Researcher: The target is an (S)-ureidoglycine aminohydrolase cupin domain-containing protein from Mesangiospermae.

Target sequence: MATTSTPQPDSSSNLSITVESNPSDSRLSELGIQSWPKWGCPPGKYMLKFEAEETCYLVKGKVKVYPKGSSEYVEFGAGDLVTIPQGLSCTWDVTVSIDKHYKFASSSSS

Starting minibinder sequence: QPLYYMGQKRVPVGPDDPVRLRLFDEDDDEVLYAHIPYLDDGTLPESGVEEVTDENGNVIAIVNYQAARDGNTYDIQYYYRRQ

This is the structural model for those sequences.
Amino acid sequence: MATTSTPQPDSSSNLSITVESNPSDSRLSELGIQSWPKWGCPPGKYMLKFEAEETCYLVKGKVKVYPKGSSEYVEFGAGDLVTIPQGLSCTWDVTVSIDKHYKFASSSSS
Amino acid sequence: QPLYYMGQKRVPVGPDDPVRLRLFDEDDDEVLYAHIPYLDDGTLPESGVEEVTDENGNVIAIVNYQAARDGNTYDIQYYYRRQ
Repeated sequence: MATTSTPQPDSSSNLSITVESNPSDSRLSELGIQSWPKWGCPPGKYMLKFEAEETCYLVKGKVKVYPKGSSEYVEFGAGDLVTIPQGLSCTWDVTVSIDKHYKFASSSSS
Repeated sequence: QPLYYMGQKRVPVGPDDPVRLRLFDEDDDEVLYAHIPYLDDGTLPESGVEEVTDENGNVIAIVNYQAARDGNTYDIQYYYRRQ
């Protein structure tokens, strides 16, 4: 596969959030979600920068995530499996308290 | 709706260096840190609240953190509000 390195269109600003809504129980089991640490926060607006890629699964919550400099947002909530790329600066507008499992990307291999 | 900041940090298991949480500050160039104390057994608390004070003892930030062990690292997520 000589040209398999061509990943995506729109490569100029590639920090994007992926959302997988309501993944199957087998998908969650394969990921090992139950062994991931839990985290939560109350409603509010949170400014943050992701220094490491994070994958999280929301048990509770509702949030709109606005990448820095954008009026557009990615919305997700309970039942969603979300991956946030390393280096993203954003604002989280949390309207329902978050209760999530999360995992940071590992330096040794995740 | 309250405005918070959120951060994350990964540190090796073990008390080789003090654990400092950087507090983002867009209003000035001063960098603030909250310090998580190691427990007597050399581990981090699972959660806690740390107050950051200025030279006069005024609380200028309140940090809520949660730390979880993941193999040979601690994964820390925290949020804070500046006073």

Modeller: All structures and outcomes here are computed, and none has been checked by experiment.

Researcher: What does Y79E do in the binder's sixth strand?

Modeller: It is predicted to be deleterious compared with the starting design, our reference. Binder Tyr79 lies against target Trp39, Cys41, Pro42 and Tyr46, a largely nonpolar patch that probably suits a ring better than a carboxylate. The variant has no reliable pose, so its contacts are unknown.

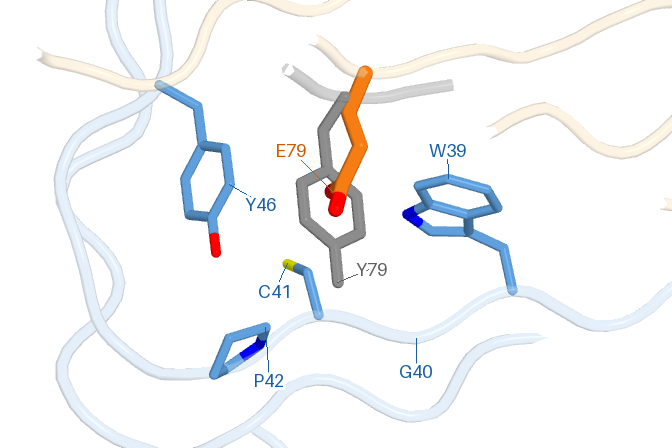
Y79E beside target Trp39, Cys41, Pro42 and Tyr46, with the old side chain gray, the new one orange and target residues blue. Throughout, dashed lines are the polar contacts of just the one model drawn; only those that persist from model to model count as bonds in the text.

Researcher: What about Q8M/R10S/A68Q?

Modeller: This is expected to be a weaker binder. In the reference, binder Gln8 hydrogen-bonds to the target backbone at Glu51 and Ala52, while binder Arg10 and Ala68 touch target Phe104 and Pro37, respectively. Methionine lacks glutamine's amide, but with the new pose uncertain, no single replacement can be blamed.

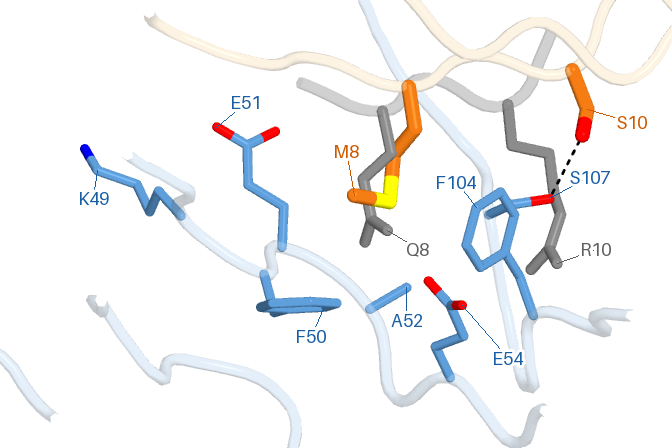
Q8M/R10S near target Phe50, Glu51, Ala52 and Phe104.

Researcher: And M6P/A68F?

Modeller: The pair is expected to reduce affinity, and its placement is unresolved. Binder Met6 rests on target Trp39, Tyr46 and Leu48 and pairs backbones with target Met47. Proline has no backbone NH and may disrupt that pairing, though phenylalanine could also crowd target Pro37.

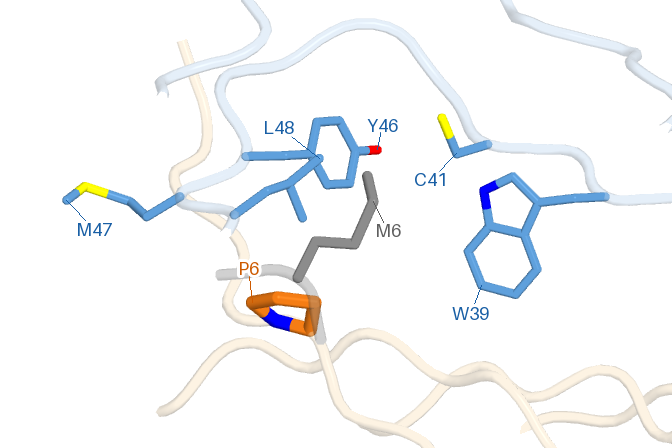
M6P beside target Trp39, Tyr46, Met47 and Leu48.

Researcher: How does R10M/Q66L fare?

Modeller: It is predicted to be deleterious. Binder Arg10 hydrogen-bonds to the backbone of target Ala105, and binder Gln66 touches target Trp39. Both replacements remove polar groups, which may matter, but there is no dependable new pose to compare.

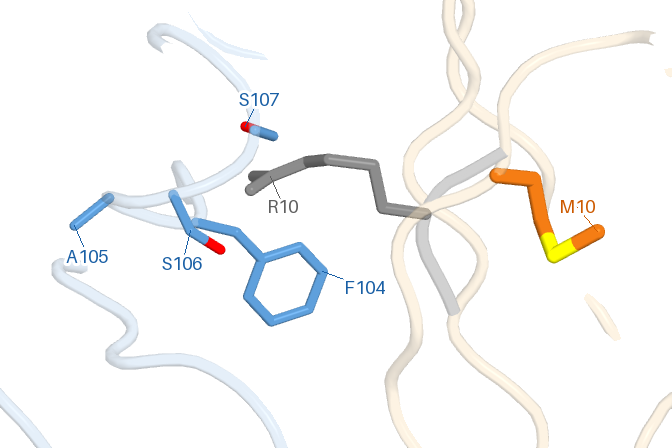
R10M near target Phe104, Ala105 and Ser106.

Researcher: What happens with Q1E/N64T/Y79F?

Modeller: A much weaker binder is expected, with no clear pose. Binder Gln1 hydrogen-bonds to target Asp93, which glutamate might repel, whereas binder Asn64 has no steady contact. Phenylalanine keeps the ring at 79 but drops its hydroxyl. These effects cannot be separated.

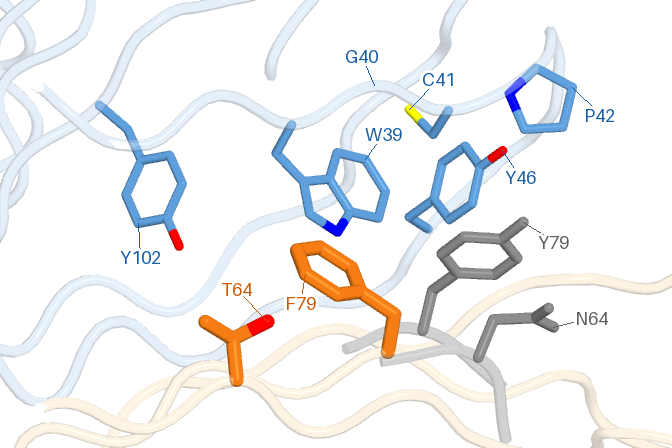
Y79F/N64T with target Trp39, Pro42, Tyr46 and Tyr102.

Researcher: And L3R/D75P/Y79H?

Modeller: They are expected to reduce affinity, and the new contacts are uncertain. Binder Leu3 leans on target Lys45 and Met47, so arginine could meet a like charge. Proline might disturb the backbone hydrogen bond from binder Asp75 to target Tyr102, and histidine offers a smaller, more polar ring at 79.

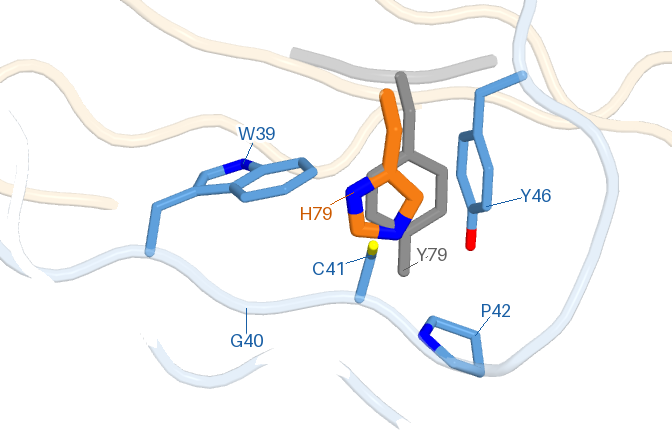
Y79H beside target Trp39, Cys41, Pro42 and Tyr46.

Researcher: What does P2K/Q8S do?

Modeller: It is predicted to be strongly deleterious and cannot be placed reliably. Binder Pro2 makes a backbone hydrogen bond with target Lys45. Serine may be too short to reproduce binder Gln8's bonds to target Glu51 and Ala52, but either replacement could be responsible.

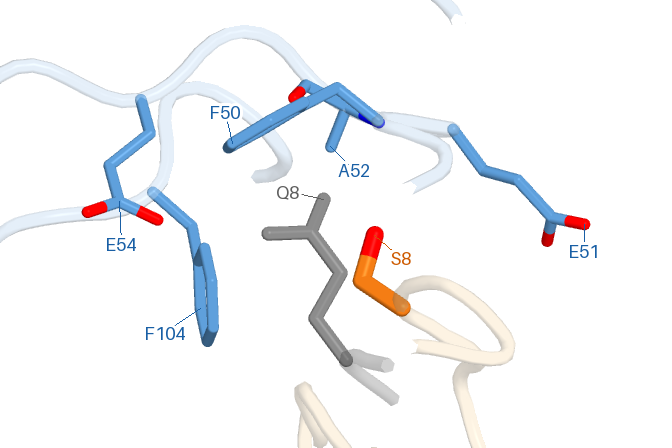
Q8S near target Phe50, Glu51, Ala52 and Phe104.

Researcher: How about Q8E/K9R/I76T?

Modeller: This design is expected to be a far weaker binder, with an uncertain pose. Binder Lys9 and Ile76 only graze target Phe104. Glutamate at 8 would put negative charge near target Glu51 and Glu54, a plausible but unproven cause.

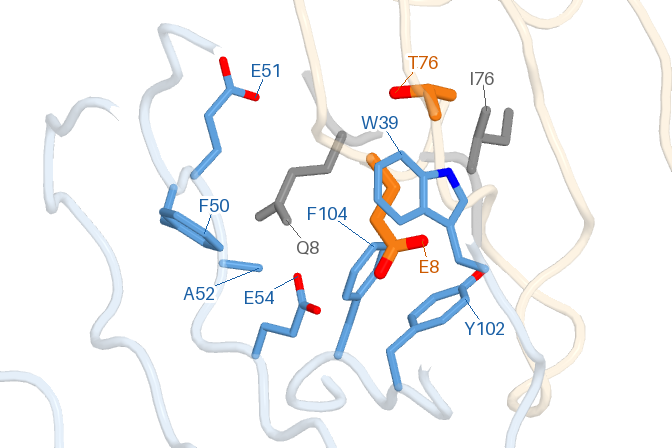
Q8E/I76T laid onto the earlier design's pose, near target Glu51, Glu54 and Phe104.

Researcher: What about Y5W/D75M?

Modeller: The pair is predicted to be beneficial and becomes the reference. Binder Trp5 rests on target Met47, as tyrosine does. Where binder Asp75 offers a backbone bond to target Tyr102 and contact with Phe104, methionine spreads across target Pro37, Tyr102, Lys103 and Phe104. That broader nonpolar contact may help, although neither replacement is tested alone.

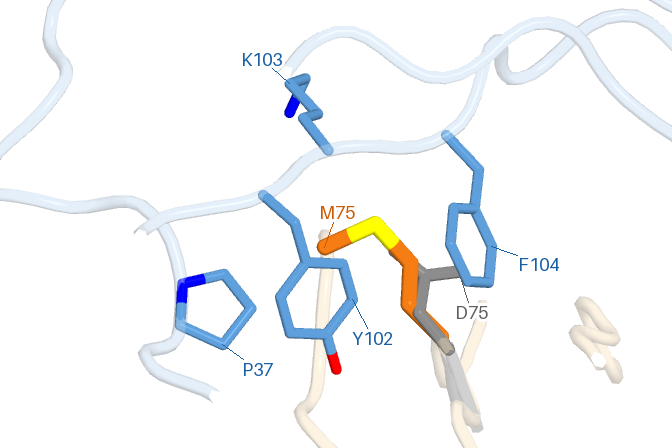
D75M among target Pro37, Tyr102, Lys103 and Phe104.

Researcher: With those carried forward, what does Y79L do?

Modeller: It is expected to reduce affinity. Leucine keeps contact with target Trp39 and Tyr46 but loses Cys41 and Pro42, and binder Pro2 loses its backbone bond. Hydrophobicity alone seems insufficient without tyrosine's reach.

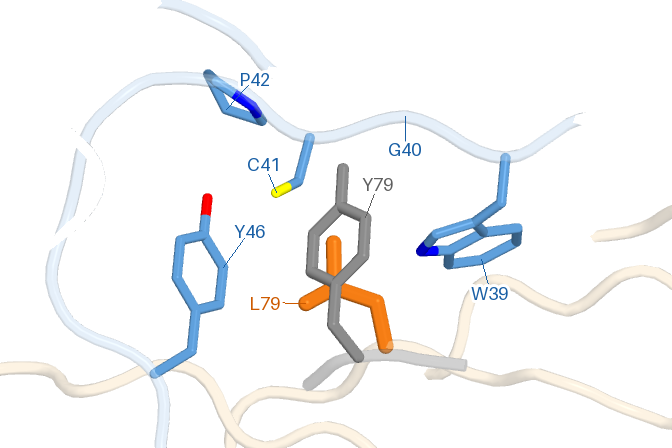
Y79L beside target Trp39, Cys41, Pro42 and Tyr46.

Researcher: And Y4M/Q8R/R10E?

Modeller: A weaker binder is expected. Binder Arg8 retains only target Phe104, giving up Phe50 and the hydrogen bonds to Glu51, Ala52 and Glu54. Binder Glu10 loses arginine's bond to the target Phe104 backbone, and binder Met4 loses target Gly44 and Lys45. The missing hydrogen bonds probably contribute.

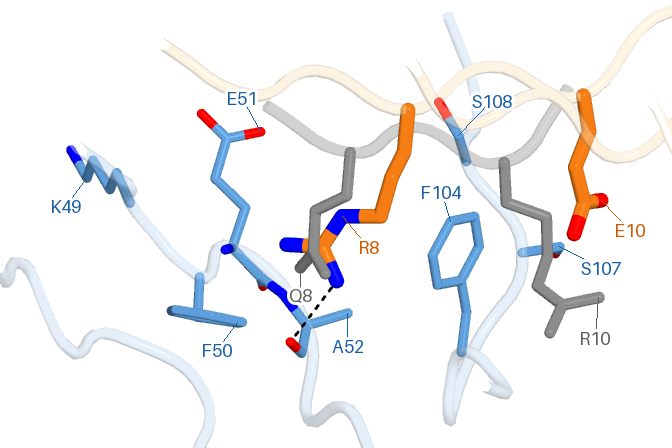
Q8R/R10E near target Phe50, Glu51, Phe104 and Ser107.

Researcher: How does Y4F/R10Q/I76P compare?

Modeller: It is predicted to be highly deleterious, leaving no trustworthy pose. Binder Tyr4, against target Gly44 and Tyr46, loses its hydroxyl, and binder Arg10, beside target Phe104 and Ser106, loses its charge. Binder Ile76 hardly meets the target, but proline there could distort the sixth strand.

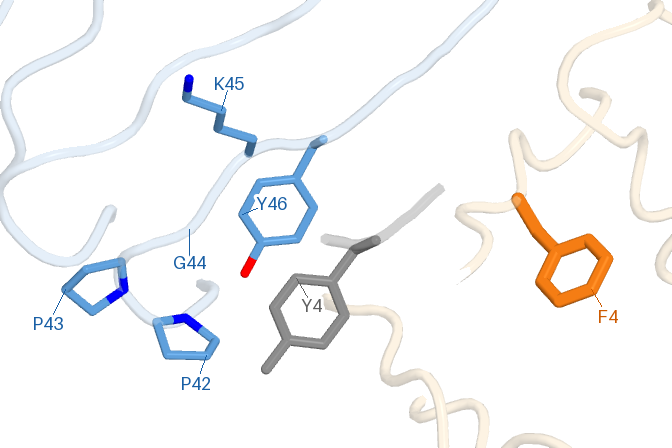
Y4F laid onto the earlier design's pose, beside target Gly44, Lys45 and Tyr46.

Researcher: What happens with Y4M/Q8N/Q77H?

Modeller: Together they are expected to enhance affinity greatly, and this becomes the reference. Binder Asn8 keeps glutamine's hydrogen bonds, adding contact with target Ala52 and backbone pairing with Glu51. Binder His77 retains target Trp39 and Tyr102, trades Phe104 for Phe50 and Lys100, and hydrogen-bonds to Glu54 and Lys100. Binder Met4 again loses target Gly44 and Lys45, but binder Met6 gains target Lys49, Phe50 and Trp92.

The shorter amide and compact polar ring may let the strands settle closer, though the credit belongs to the combination.

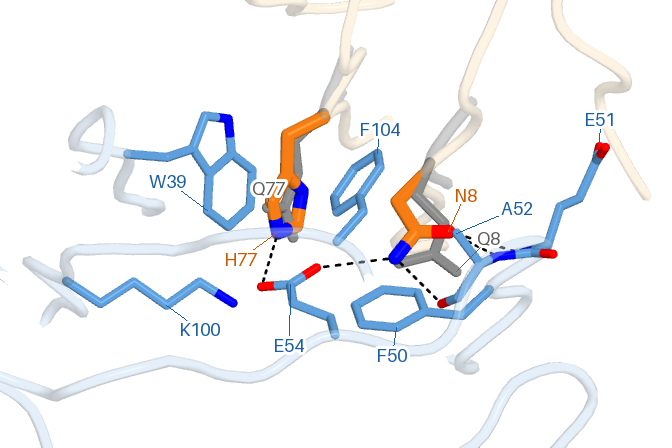
Q8N/Q77H among target Trp39, Phe50, Glu51, Glu54 and Lys100.

Researcher: From there, what does N8S do?

Modeller: It is predicted to be deleterious. Serine still pairs with the target backbone and touches target Phe50 and Phe104, but the hydrogen bonds to target Ala52 and Glu54 disappear. This lone replacement suggests that the amide matters, beyond simply being short.

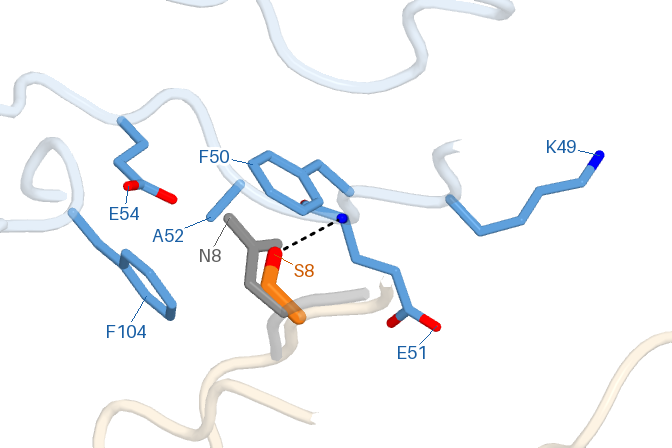
N8S near target Glu51, Ala52 and Glu54.

Researcher: And I76V?

Modeller: It is predicted to be neutral, so the reference keeps isoleucine. Both side chains suit a strand, and both merely brush target Phe104.

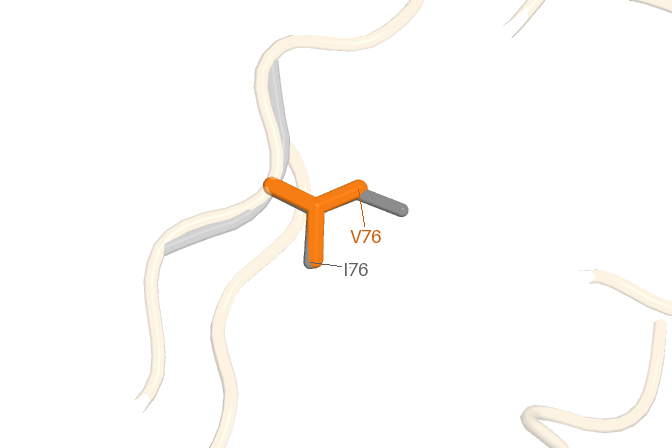
I76V, with no target residue close enough to be drawn.

Researcher: What about F24D, in a binder loop?

Modeller: This is expected to be a stronger binder and becomes the reference. The ring's contact with target Lys49 gives way to a hydrogen bond from binder Asp24's backbone. Binder Asn8, Arg22 and Tyr80 also gain hydrogen bonds with that lysine. Removing the ring may let it settle among polar partners. The negative charge could help too, though no salt bridge to it is modelled.

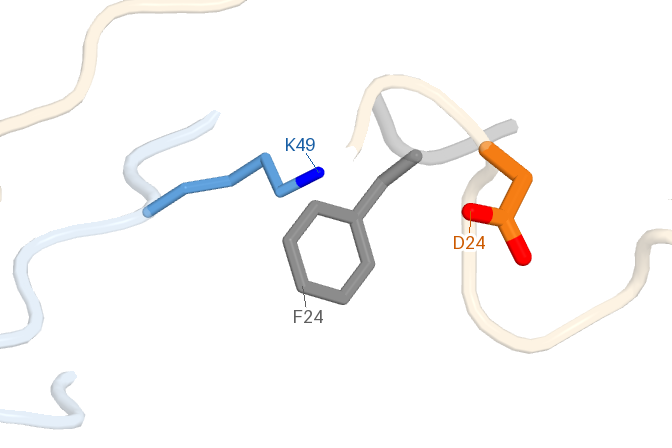
F24D beside target Lys49.

Researcher: How does M75Y/Y80Q fare?

Modeller: It is expected to reduce affinity sharply. Binder Tyr75 touches only target Phe104, losing Pro37, Tyr102 and Lys103, perhaps because a rigid ring cannot follow that surface as methionine does. Binder Gln80 loses tyrosine's packing and hydrogen bond with target Lys49. Either loss could matter.

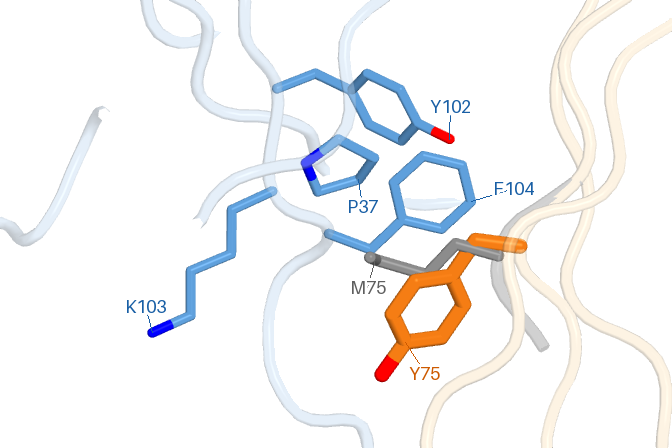
M75Y with target Pro37, Tyr102, Lys103 and Phe104.

Researcher: What does L23E do?

Modeller: It is predicted to be deleterious. This binder loop position goes from skimming target Lys49 to skimming target Glu51, a like charge. Binder Trp5 and Arg22 lose target Lys49, yet binder Asp27 gains a salt bridge with target Lys68, so the contacts give no clear explanation.

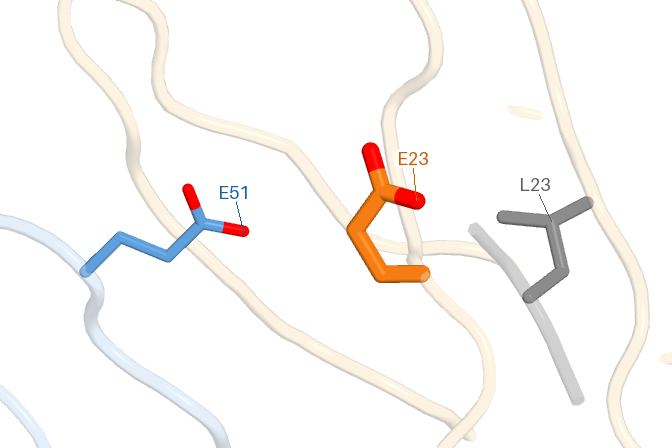
L23E near target Glu51, with the old binder laid onto the new pose.

Researcher: And N8I/K9W?

Modeller: A much weaker binder is expected, with no settled pose. Isoleucine cannot make binder Asn8's side-chain hydrogen bonds, and tryptophan replaces binder Lys9's positive charge with bulk beside target Glu51. Both may suit this polar spot poorly.

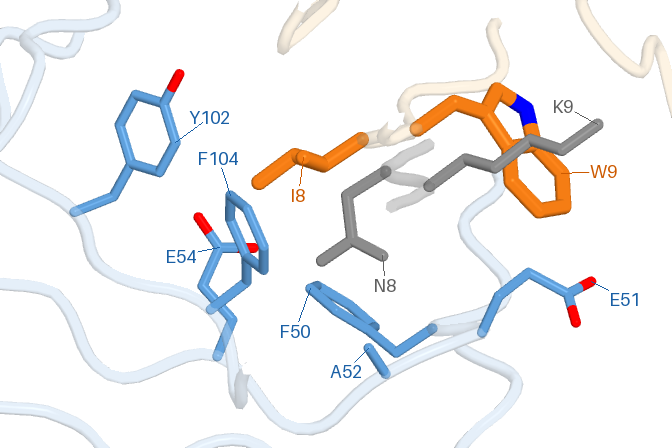
N8I/K9W near target Phe50, Glu51, Ala52 and Glu54.

Researcher: Which design is best overall?

Modeller: The one carrying Y4M/Y5W/Q8N/F24D/D75M/Q77H. It is expected to be a far stronger binder than the start, and its interface is predicted with confidence.

Final sequence: QPLMWMGNKRVPVGPDDPVRLRLDDEDDDEVLYAHIPYLDDGTLPESGVEEVTDENGNVIAIVNYQAARDGNTYMIHYYYRRQ

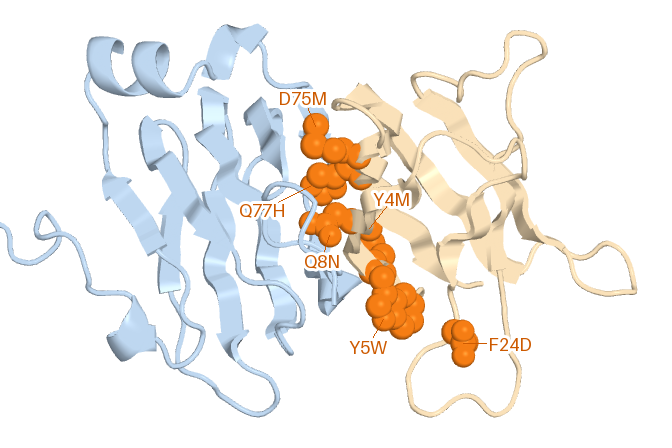
The final complex, with the target pale blue, the binder pale orange and side chains that differ from the start as orange spheres.

Researcher: So what does this target want from a binder?

Modeller: The predictions favor a first strand paired with the target backbone at Met47, Lys49 and Glu51. On it, nonpolar binder Met6 fills the patch around target Trp39 and Phe50, while a short amide at binder position 8 bonds to target Glu51, Ala52 and Glu54.

On the binder's sixth strand, they favor flexible, nonpolar Met75 across target Pro37 and Tyr102 to Phe104, a polar histidine ring at 77 linking target Glu54 and Lys100, and tyrosine at 79 reaching target Cys41 and Pro42. Around target Lys49, they favor hydrogen-bond partners, with aspartate over phenylalanine at binder position 24.

Designs fare worse with proline in the contacting strands, no amide at 8, a substitute for tyrosine at 79, or glutamate at 23. Much of this evidence comes from combined replacements, so the preferences tested singly, at binder positions 8, 23, 24 and 79, are the firmest.